# Replacements in a minibinder against an Asp23/Gls24 family protein

The target is an Asp23/Gls24 family envelope stress response protein from Oscillospiraceae.

Target sequence: MLFKTKGELGMICVRDRAIKTIASHVACSCYGVIGLANKGIKKSFLSATDALEDAIKVTYSNGLIIDIHIYVSYGMNIQTISQNILETLTYTLNDSFGLKVNKVNVHVDGIRMDK

Starting binder sequence: GYEIIIDLNIYRKNIDGKDVIIFEFEITVYRKKGKKEVKSTRKFRVVFNLDDDDDDDKKIPLTFRVKADKEGNKLRINIRHAGKEVDPLFPLPQ

Co-folded model of the target and the binder:
Amino acid sequence: MLFKTKGELGMICVRDRAIKTIASHVACSCYGVIGLANKGIKKSFLSATDALEDAIKVTYSNGLIIDIHIYVSYGMNIQTISQNILETLTYTLNDSFGLKVNKVNVHVDGIRMDK
Amino acid sequence: GYEIIIDLNIYRKNIDGKDVIIFEFEITVYRKKGKKEVKSTRKFRVVFNLDDDDDDDKKIPLTFRVKADKEGNKLRINIRHAGKEVDPLFPLPQ
């Protein structure tokens, strides 16, 4: 699936995999995020790349709608983590590709205890 | 104009005891001239070290910009991450 926008040289077309990998990088770079959660994956015949894609869903309705499933460190403010991911990802996709982001839904699927 | 298709893979790896982040780009540029399609595909890799200075760099967002160079002959891809910048140039298909 390709997401298209206009750029200086013509049409910029971004694959959904590229958006998913950027979202993964943004989320895993945010303080308090331990990693992505692979809650939906039950089929071990899929690659590790497919497991990553199961944690992130990208759809389009009046802009990108991105769902991200994460694990966070115990004691972290989940609302702050979610807001940081939303703001960073929205900025990155708009600044880099001119893509409109409608919604970023951050799902905290688990909390890991320190020690 | 052109049609530019962007694919990207980002992953982390430990190489020789150093943690790195690897950006693998696949950029395909199309231009139609009448019935003829002119196509150029480039794969390239950018590697950022994460070991020592990651702690003092703030969470600088990834930015990725696709522009023409000043003369309009080359595709300029500017990538900024963690306070570091790379700016490779590629010929546009004629």
């Amino acid at each position: 699936m390709l997401f298209k926008t206009k750029g200086e040289l013509g049409m910029i077309c971004v694959r959904d995999r590229a958006i998913k990998t950027i979202a993964s990088h943004v989320a895993c770079s945010c303080y308090g995020v331990i990693g992505l959660a692979n809650k939906g994956i039950k089929k071990s015949f899929l690659s590790a790349t497919d497991a990553l894609e199961d944690a992130i869903k990208v759809t389009y309705s009046n802009g990108l709608i991105i769902d991200i499933h994460i694990y966070v460190s115990y004691g972290m403010n989940i609302q702050t983590i979610s807001q940081n991911i939303l703001e960073t990802l929205t900025y990155t996709l708009n600044d880099s590709f001119g893509l409109k982001v409608n919604k970023v839904n951050v799902h905290v699927d688990g909390i890991r205890m320190d020690k | 104009g052109y049609e530019i298709i962007i694919d990207l893979n980002i992953y982390r790896k430990n190489i020789d005891g150093k943690d790195v982040i690897i950006f693998e780009f696949e950029i395909t540029v199309y231009r139609k001239k009448g019935k003829k399609e002119v196509k150029s595909t480039r794969k390239f890799r950018v590697v950022f070290n994460l070991d020592d200075d990651d702690d003092d760099d703030k969470k600088i967002p990834l930015t990725f910009r696709v522009k023409a160079d000043k003369e309009g002959n080359k595709l300029r891809i500017n990538i900024r991450h963690a306070g570091k910048e790379v700016d490779p140039l590629f010929p546009l298909p004629q």

All structures and binding outcomes are computed predictions, and none has been measured.

## Round 1: I4V, K59D, L75R

The starting binder is the first reference. Its Ile4 packs against target Leu9 and Ile12, while Lys59 grazes target Ser29 and Leu75 grazes target Leu9. Together the replacements give a large predicted loss and are dropped. Val4 keeps its backbone hydrogen bonds but no longer reaches target Leu9, which Arg75 now meets, and Asp59 makes no lasting contact. Binder Phe64 and Val66 also lose packing, so a thinner hydrophobic interface may be responsible.

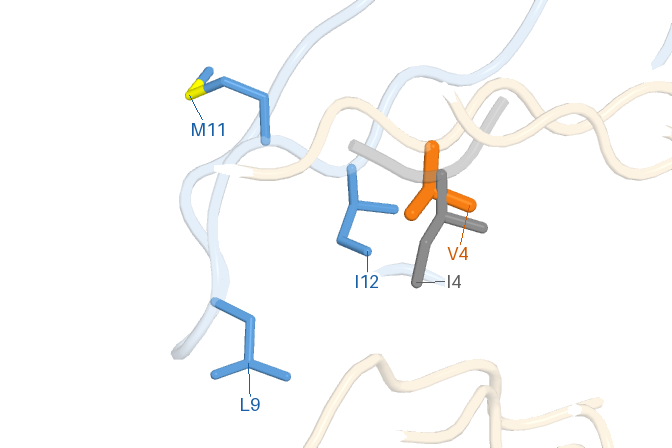
I4V beside target Leu9, Met11 and Ile12, with the old side chain gray, the new one orange and target residues blue. In every panel, a dashed line is a polar contact in that particular model; only those that persist from model to model count as bonds in the text.

## Round 2: I6V, F23L, T63A

Binder Ile6 packs against target Phe97, Phe23 brushes target His25, and Thr63 lies lightly against target Tyr91, Asp95 and Ser96. Predicted binding is essentially unchanged, and the reference stays. Val6 gives up Phe97 but remains hydrogen-bonded to the backbone of target Cys13 and Arg15, which may matter more. Leu23 and Ala63 shed only marginal contacts.

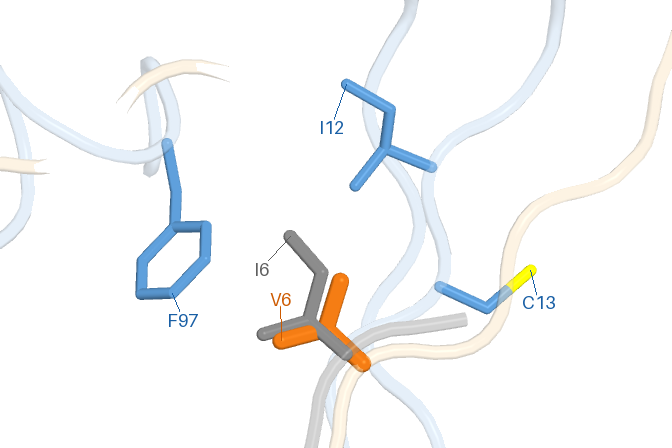
I6V with target Ile12, Cys13 and Phe97.

## Round 3: F64G, H81L

Binder Phe64 packs against target Phe97 and bonds through its backbone to target Ser96, while His81 packs and hydrogen-bonds with target His25. The pair is expected to hurt severely and is discarded. No reliable bound arrangement emerges. Glycine removes an aromatic ring and may loosen the strand, and leucine cannot make the histidine's hydrogen bond, but their effects are not separated.

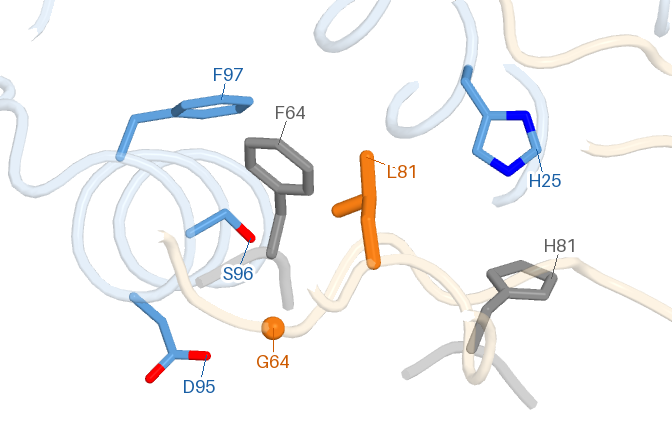
F64G and H81L with target His25, Asp95, Ser96 and Phe97.

## Round 4: K35G, Q94N

Binder Lys35 and Gln94 are loop residues without persistent target contacts. No appreciable change is predicted, so the reference is retained. The new residues also stay clear of the target, which probably explains the tolerance.

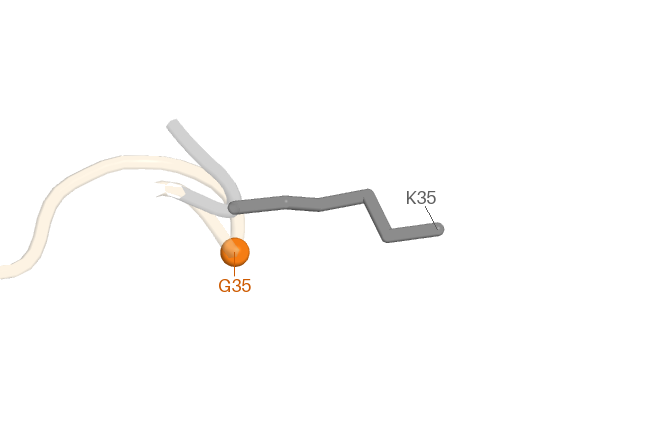
K35G, with no target residue close enough to draw.

## Round 5: I5F, R65A

Binder Ile5 skims target Leu2, Cys13 and Arg15, and Arg65 forms a salt bridge with target Asp95. The outcome is neutral in prediction, and neither replacement is kept. Phe5 packs against Leu2 and Cys13, but the Asp95 bridge disappears and binder Ile6 and Asp7 lose some contacts with target Arg15 and Arg17. These changes may offset each other.

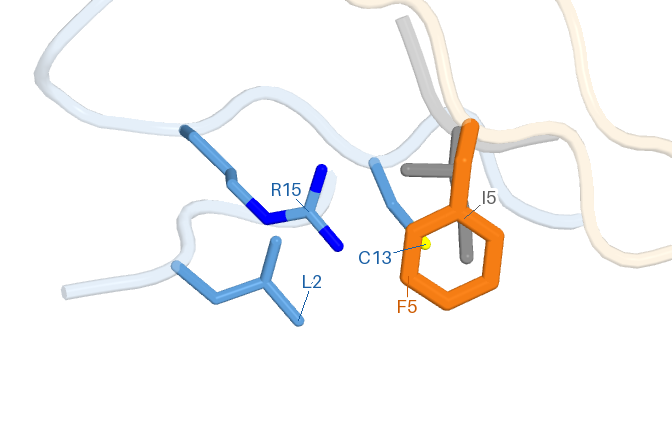
I5F with target Leu2, Cys13 and Arg15.

## Round 6: E3T, R65I

Binder Glu3 pairs with target Lys4 and packs against target Cys13, while Arg65 pairs with target Asp95. Predicted binding holds about level, leaving the reference in place. Thr3 and Ile65 only graze the target, and neither can form a salt bridge. These charge pairs therefore seem dispensable, perhaps because water competes for them.

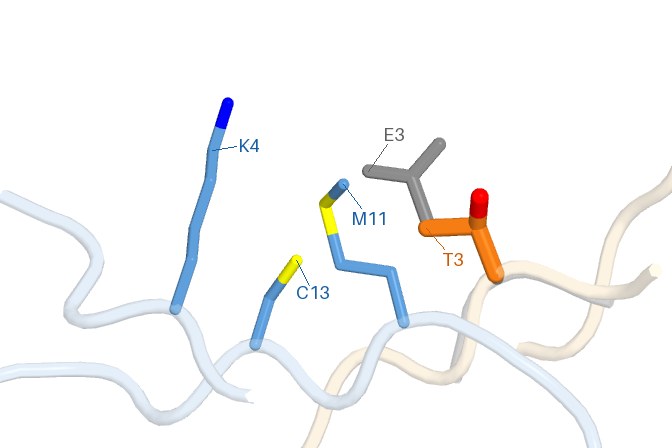
E3T with target Lys4, Met11 and Cys13.

## Round 7: N9L, L62F

Binder Asn9 brushes target Thr21, and Leu62, in a loop, packs against target Ile22. The result is a predicted gain, and this variant becomes the reference. Phe62 spans target Ile22, His25 and Thr92, while binder Leu9 lightly touches target Thr21, Ala48, Thr49 and Leu52. Binder Pro61 gains a backbone hydrogen bond to His25 as His81 loses its hold there. The larger ring plausibly fills the space between target helices better, although the new leucine may contribute.

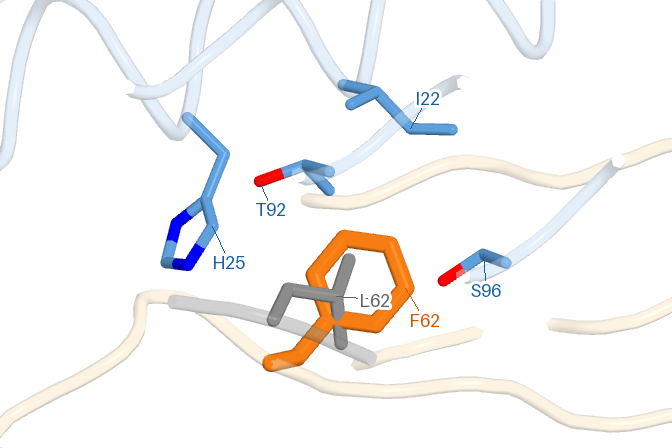
L62F with target Ile22, His25, Thr92 and Ser96.

## Round 8: L8Q, L75F

Binder Leu8 rests on target Ala18, Thr21 and Ile22, and Leu75 grazes target Leu9. Predicted binding is sharply reduced, and the variant is set aside. Gln8 instead hydrogen-bonds to target Arg17, and Phe75 has no lasting contact. The binder shifts, breaking the backbone pairing of its Tyr2 with target Leu9 and Met11. A polar amide probably suits this largely nonpolar helix surface poorly.

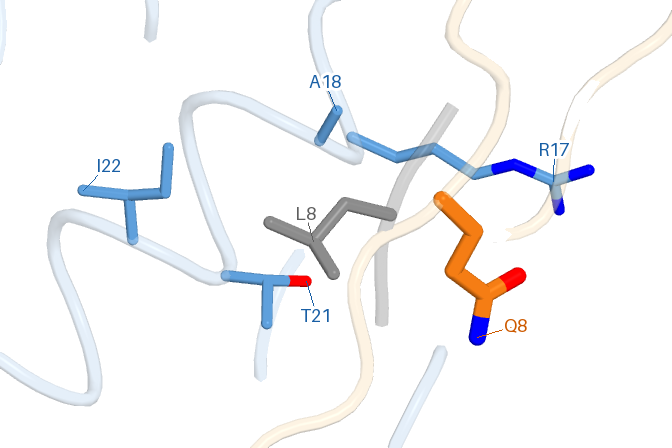
L8Q with target Arg17, Ala18, Thr21 and Ile22.

## Round 9: L9N, P91E, L92F

Binder Leu9 lightly touches target Thr21, Ala48, Thr49 and Leu52, Pro91 has no regular partner, and Leu92 packs against target Leu9. A predicted loss follows, so the reference stands. Asn9 brushes only Thr21, Glu91 and Phe92 hold no contact, and binder Pro61 loses target His25 and Val26. This fits a benefit from leucine at binder position 9 without isolating it.

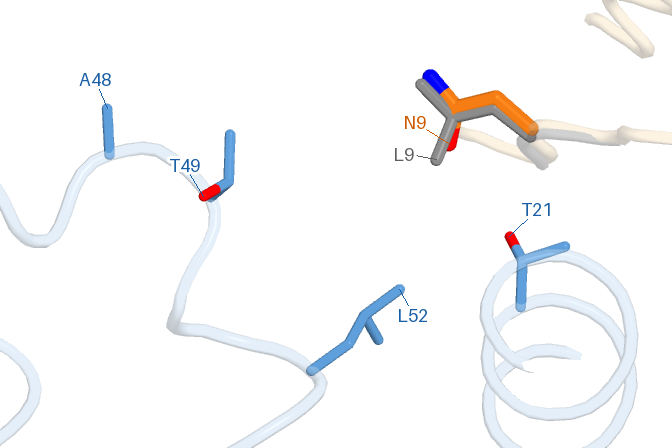
L9N with target Thr21, Ala48, Thr49 and Leu52.

## Round 10: I4A, D7S, P61K

Binder Ile4 covers target Leu9 and Ile12, Asp7 engages target Arg15 and Arg17, and Pro61 contacts target His25, Val26 and Thr88. This set is expected to hurt greatly and is not kept. Ala4 retains only backbone bonds, Ser7 hydrogen-bonds to Arg15 without the Arg17 salt bridge, and Lys61 moves to target Tyr91. Losing nonpolar packing, a charge pair and proline's rigidity at once probably compounds the damage.

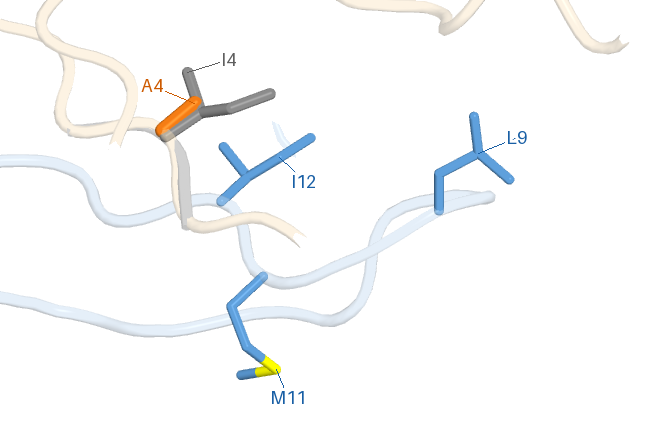
I4A with target Leu9, Met11 and Ile12.

## Round 11: K59R, A68P, H81K

Binder Lys59 has no steady partner, Ala68 packs against target Leu9, and His81 skims target His25. Predicted binding is improved, and all three replacements enter the reference. Pro68 packs against target Glu8 as well as Leu9, Arg59 brushes target Glu87, Thr88, Tyr91 and Thr92, and Lys81 stays marginal. Binder Ile60 now reaches target Tyr91, and Phe62 reaches target Phe97. Broader packing is a likely reason, though no single replacement can be credited.

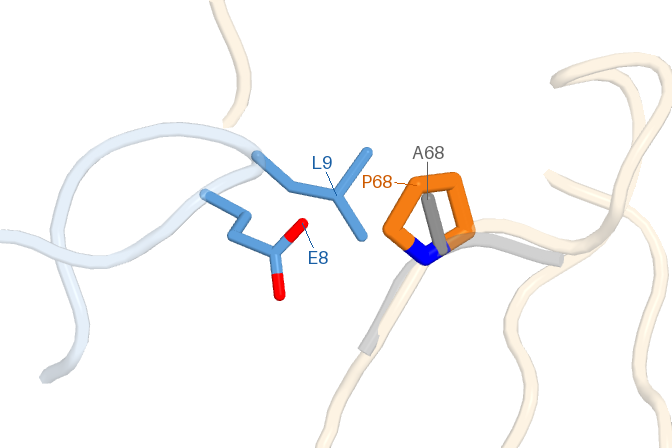
A68P with target Glu8 and Leu9.

## Round 12: K58D, L89V

Binder Lys58 hydrogen-bonds through its backbone to target Thr88, while Leu89 makes no regular contact. The prediction shows a loss, and the reference is unchanged. Neither new residue engages the target. Reversing the charge may displace the loop, which runs near target Glu87, or Val89 may alter the binder's own packing.

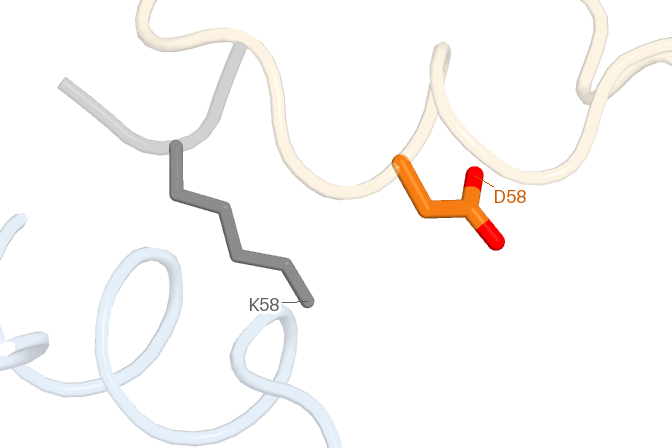
K58D, with the old binder laid onto the new pose and no target residue close enough to draw.

## Round 13: I21L, I60R, L89V

Binder Ile21 packs against target His25 and Ile60 against target Tyr91, with Leu89 outside the interface. These replacements are expected to hurt and are dropped. Leu21 preserves its contact, but Arg60 leaves Tyr91 and binder Phe62 loses target Phe97. The loop may need a nonpolar residue at position 60, although L89V, shared with round 12, could contribute to both losses.

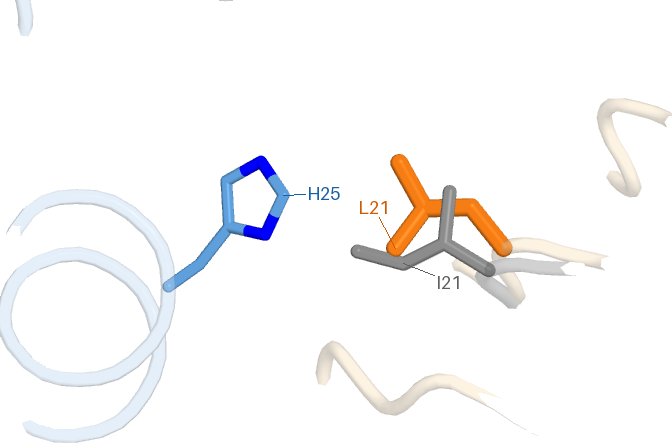
I21L with target His25.

## Round 14: L9D, F64L

Binder Leu9 grazes target Thr21 and Ala48, and Phe64 contacts target Ser96 and Phe97. A large loss is predicted, and neither replacement is adopted. Leu64 keeps both partners and Asp9 brushes target Arg17 and Thr21, yet binder Ile21, Ile60 and Phe62 lose packing on target His25, Tyr91 and Phe97, respectively. Aspartate, a poor strand former, may unsettle the interface alongside the missing ring.

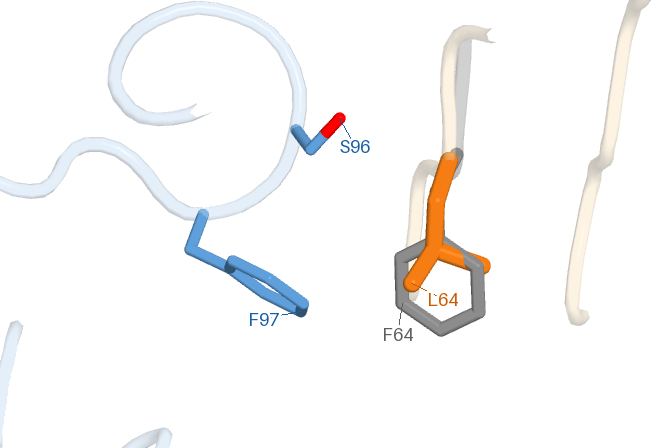
F64L with target Ser96 and Phe97.

## Round 15: K32I, N73L, K84E

Binder Lys32, Asn73 and Lys84 all lack persistent target contacts. Predicted binding is greatly reduced, and the reference remains. The variant finds no dependable position on the target. The contacts do not explain this, though a disturbed binder fold is possible.

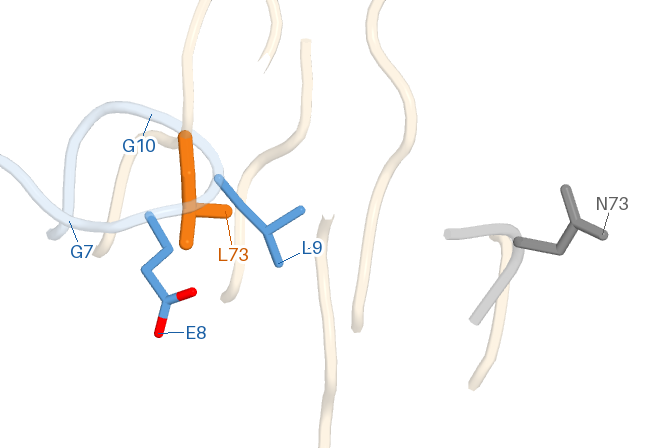
N73L near target Gly7, Glu8, Leu9 and Gly10, with the variant laid onto the earlier design's pose.

## Round 16: R45L, F64L

Binder Arg45 is outside the interface, and Phe64 contacts target Ser96 and Phe97. The pair brings a predicted loss and is not carried forward. Leu45 makes no steady contact and Leu64 keeps its partners, but binder Phe62 again loses Phe97. The recurrence suggests that Phe64 supports an aromatic cluster, while the steeper loss in round 14 hints at an added cost from Asp9.

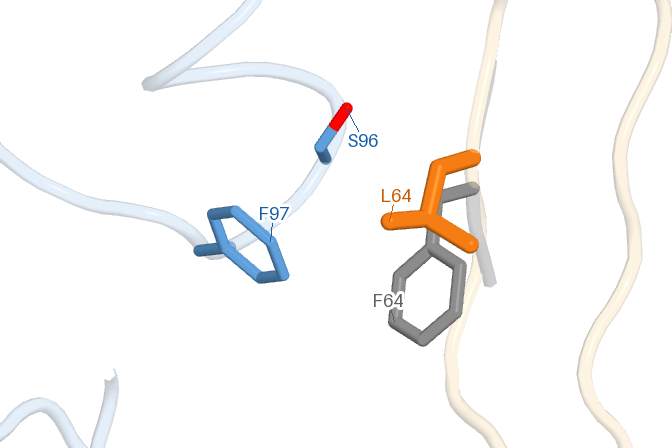
F64L with target Ser96 and Phe97.

## Round 17: I4L, I5R

Binder Ile4 packs against target Leu9 and Ile12, and Ile5 against target Arg15. Predicted binding is reduced, so the reference is kept. Leu4 misses Ile12, Arg5 turns to target Leu2, and binder Glu3 loses its bridge to target Lys4. Isoleucine's shape may fit position 4 best, since valine and alanine also cover less, but Arg5 could also be repelled by Arg15.

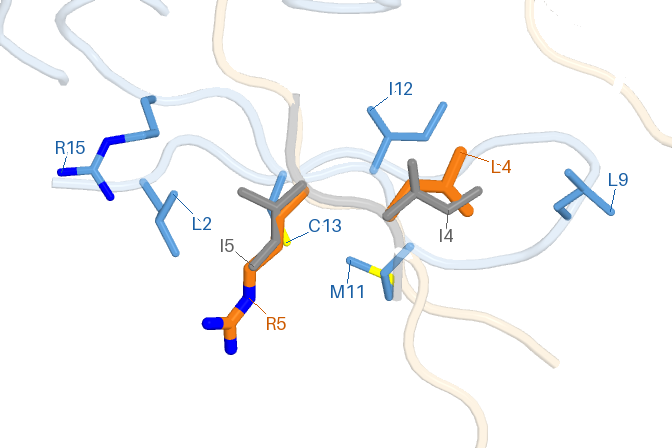
I4L and I5R with target Leu2, Leu9, Met11, Ile12, Cys13 and Arg15.

## The resulting binder

The best design is that of round 11, carrying N9L, K59R, L62F, A68P and H81K. Its interface is modelled with confidence, and its predicted binding is far better than that of the starting binder.

Final binder sequence: GYEIIIDLLIYRKNIDGKDVIIFEFEITVYRKKGKKEVKSTRKFRVVFNLDDDDDDDKRIPFTFRVKPDKEGNKLRINIRKAGKEVDPLFPLPQ

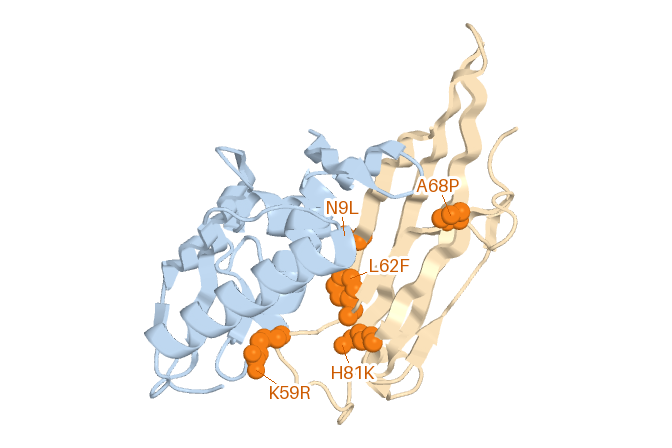
The final complex, with the target pale blue, the binder pale orange and side chains that differ from the start as orange spheres.

## What the target wants from a binder

The predictions favor a binder strand whose Tyr2, Ile4 and Ile6 pair by backbone hydrogen bonds with target residues 9 to 15. Along it, they favor isoleucine at position 4 against target Leu9 and Ile12, and nonpolar Leu8 and Ile10 on the helix bearing Thr21 and Ile22. Binder Asp7 complements target Arg17, and leucine is the preferred residue tried at binder position 9.

Beside this strand, the favored arrangement has binder Phe62 and Phe64 around target Phe97, Ile60 on target Tyr91, Pro61 on target Thr88 and Thr92, and Pro68 against target Glu8 and Leu9. The salt bridges from binder positions 3 and 65 appear optional.

The predictions disfavor smaller side chains at binder positions 4 and 64, polar or charged ones at 8, 9, 60 and 61, and aspartate at 58. Each preference is inferred from combined replacements, and even changes away from the interface can reduce predicted binding.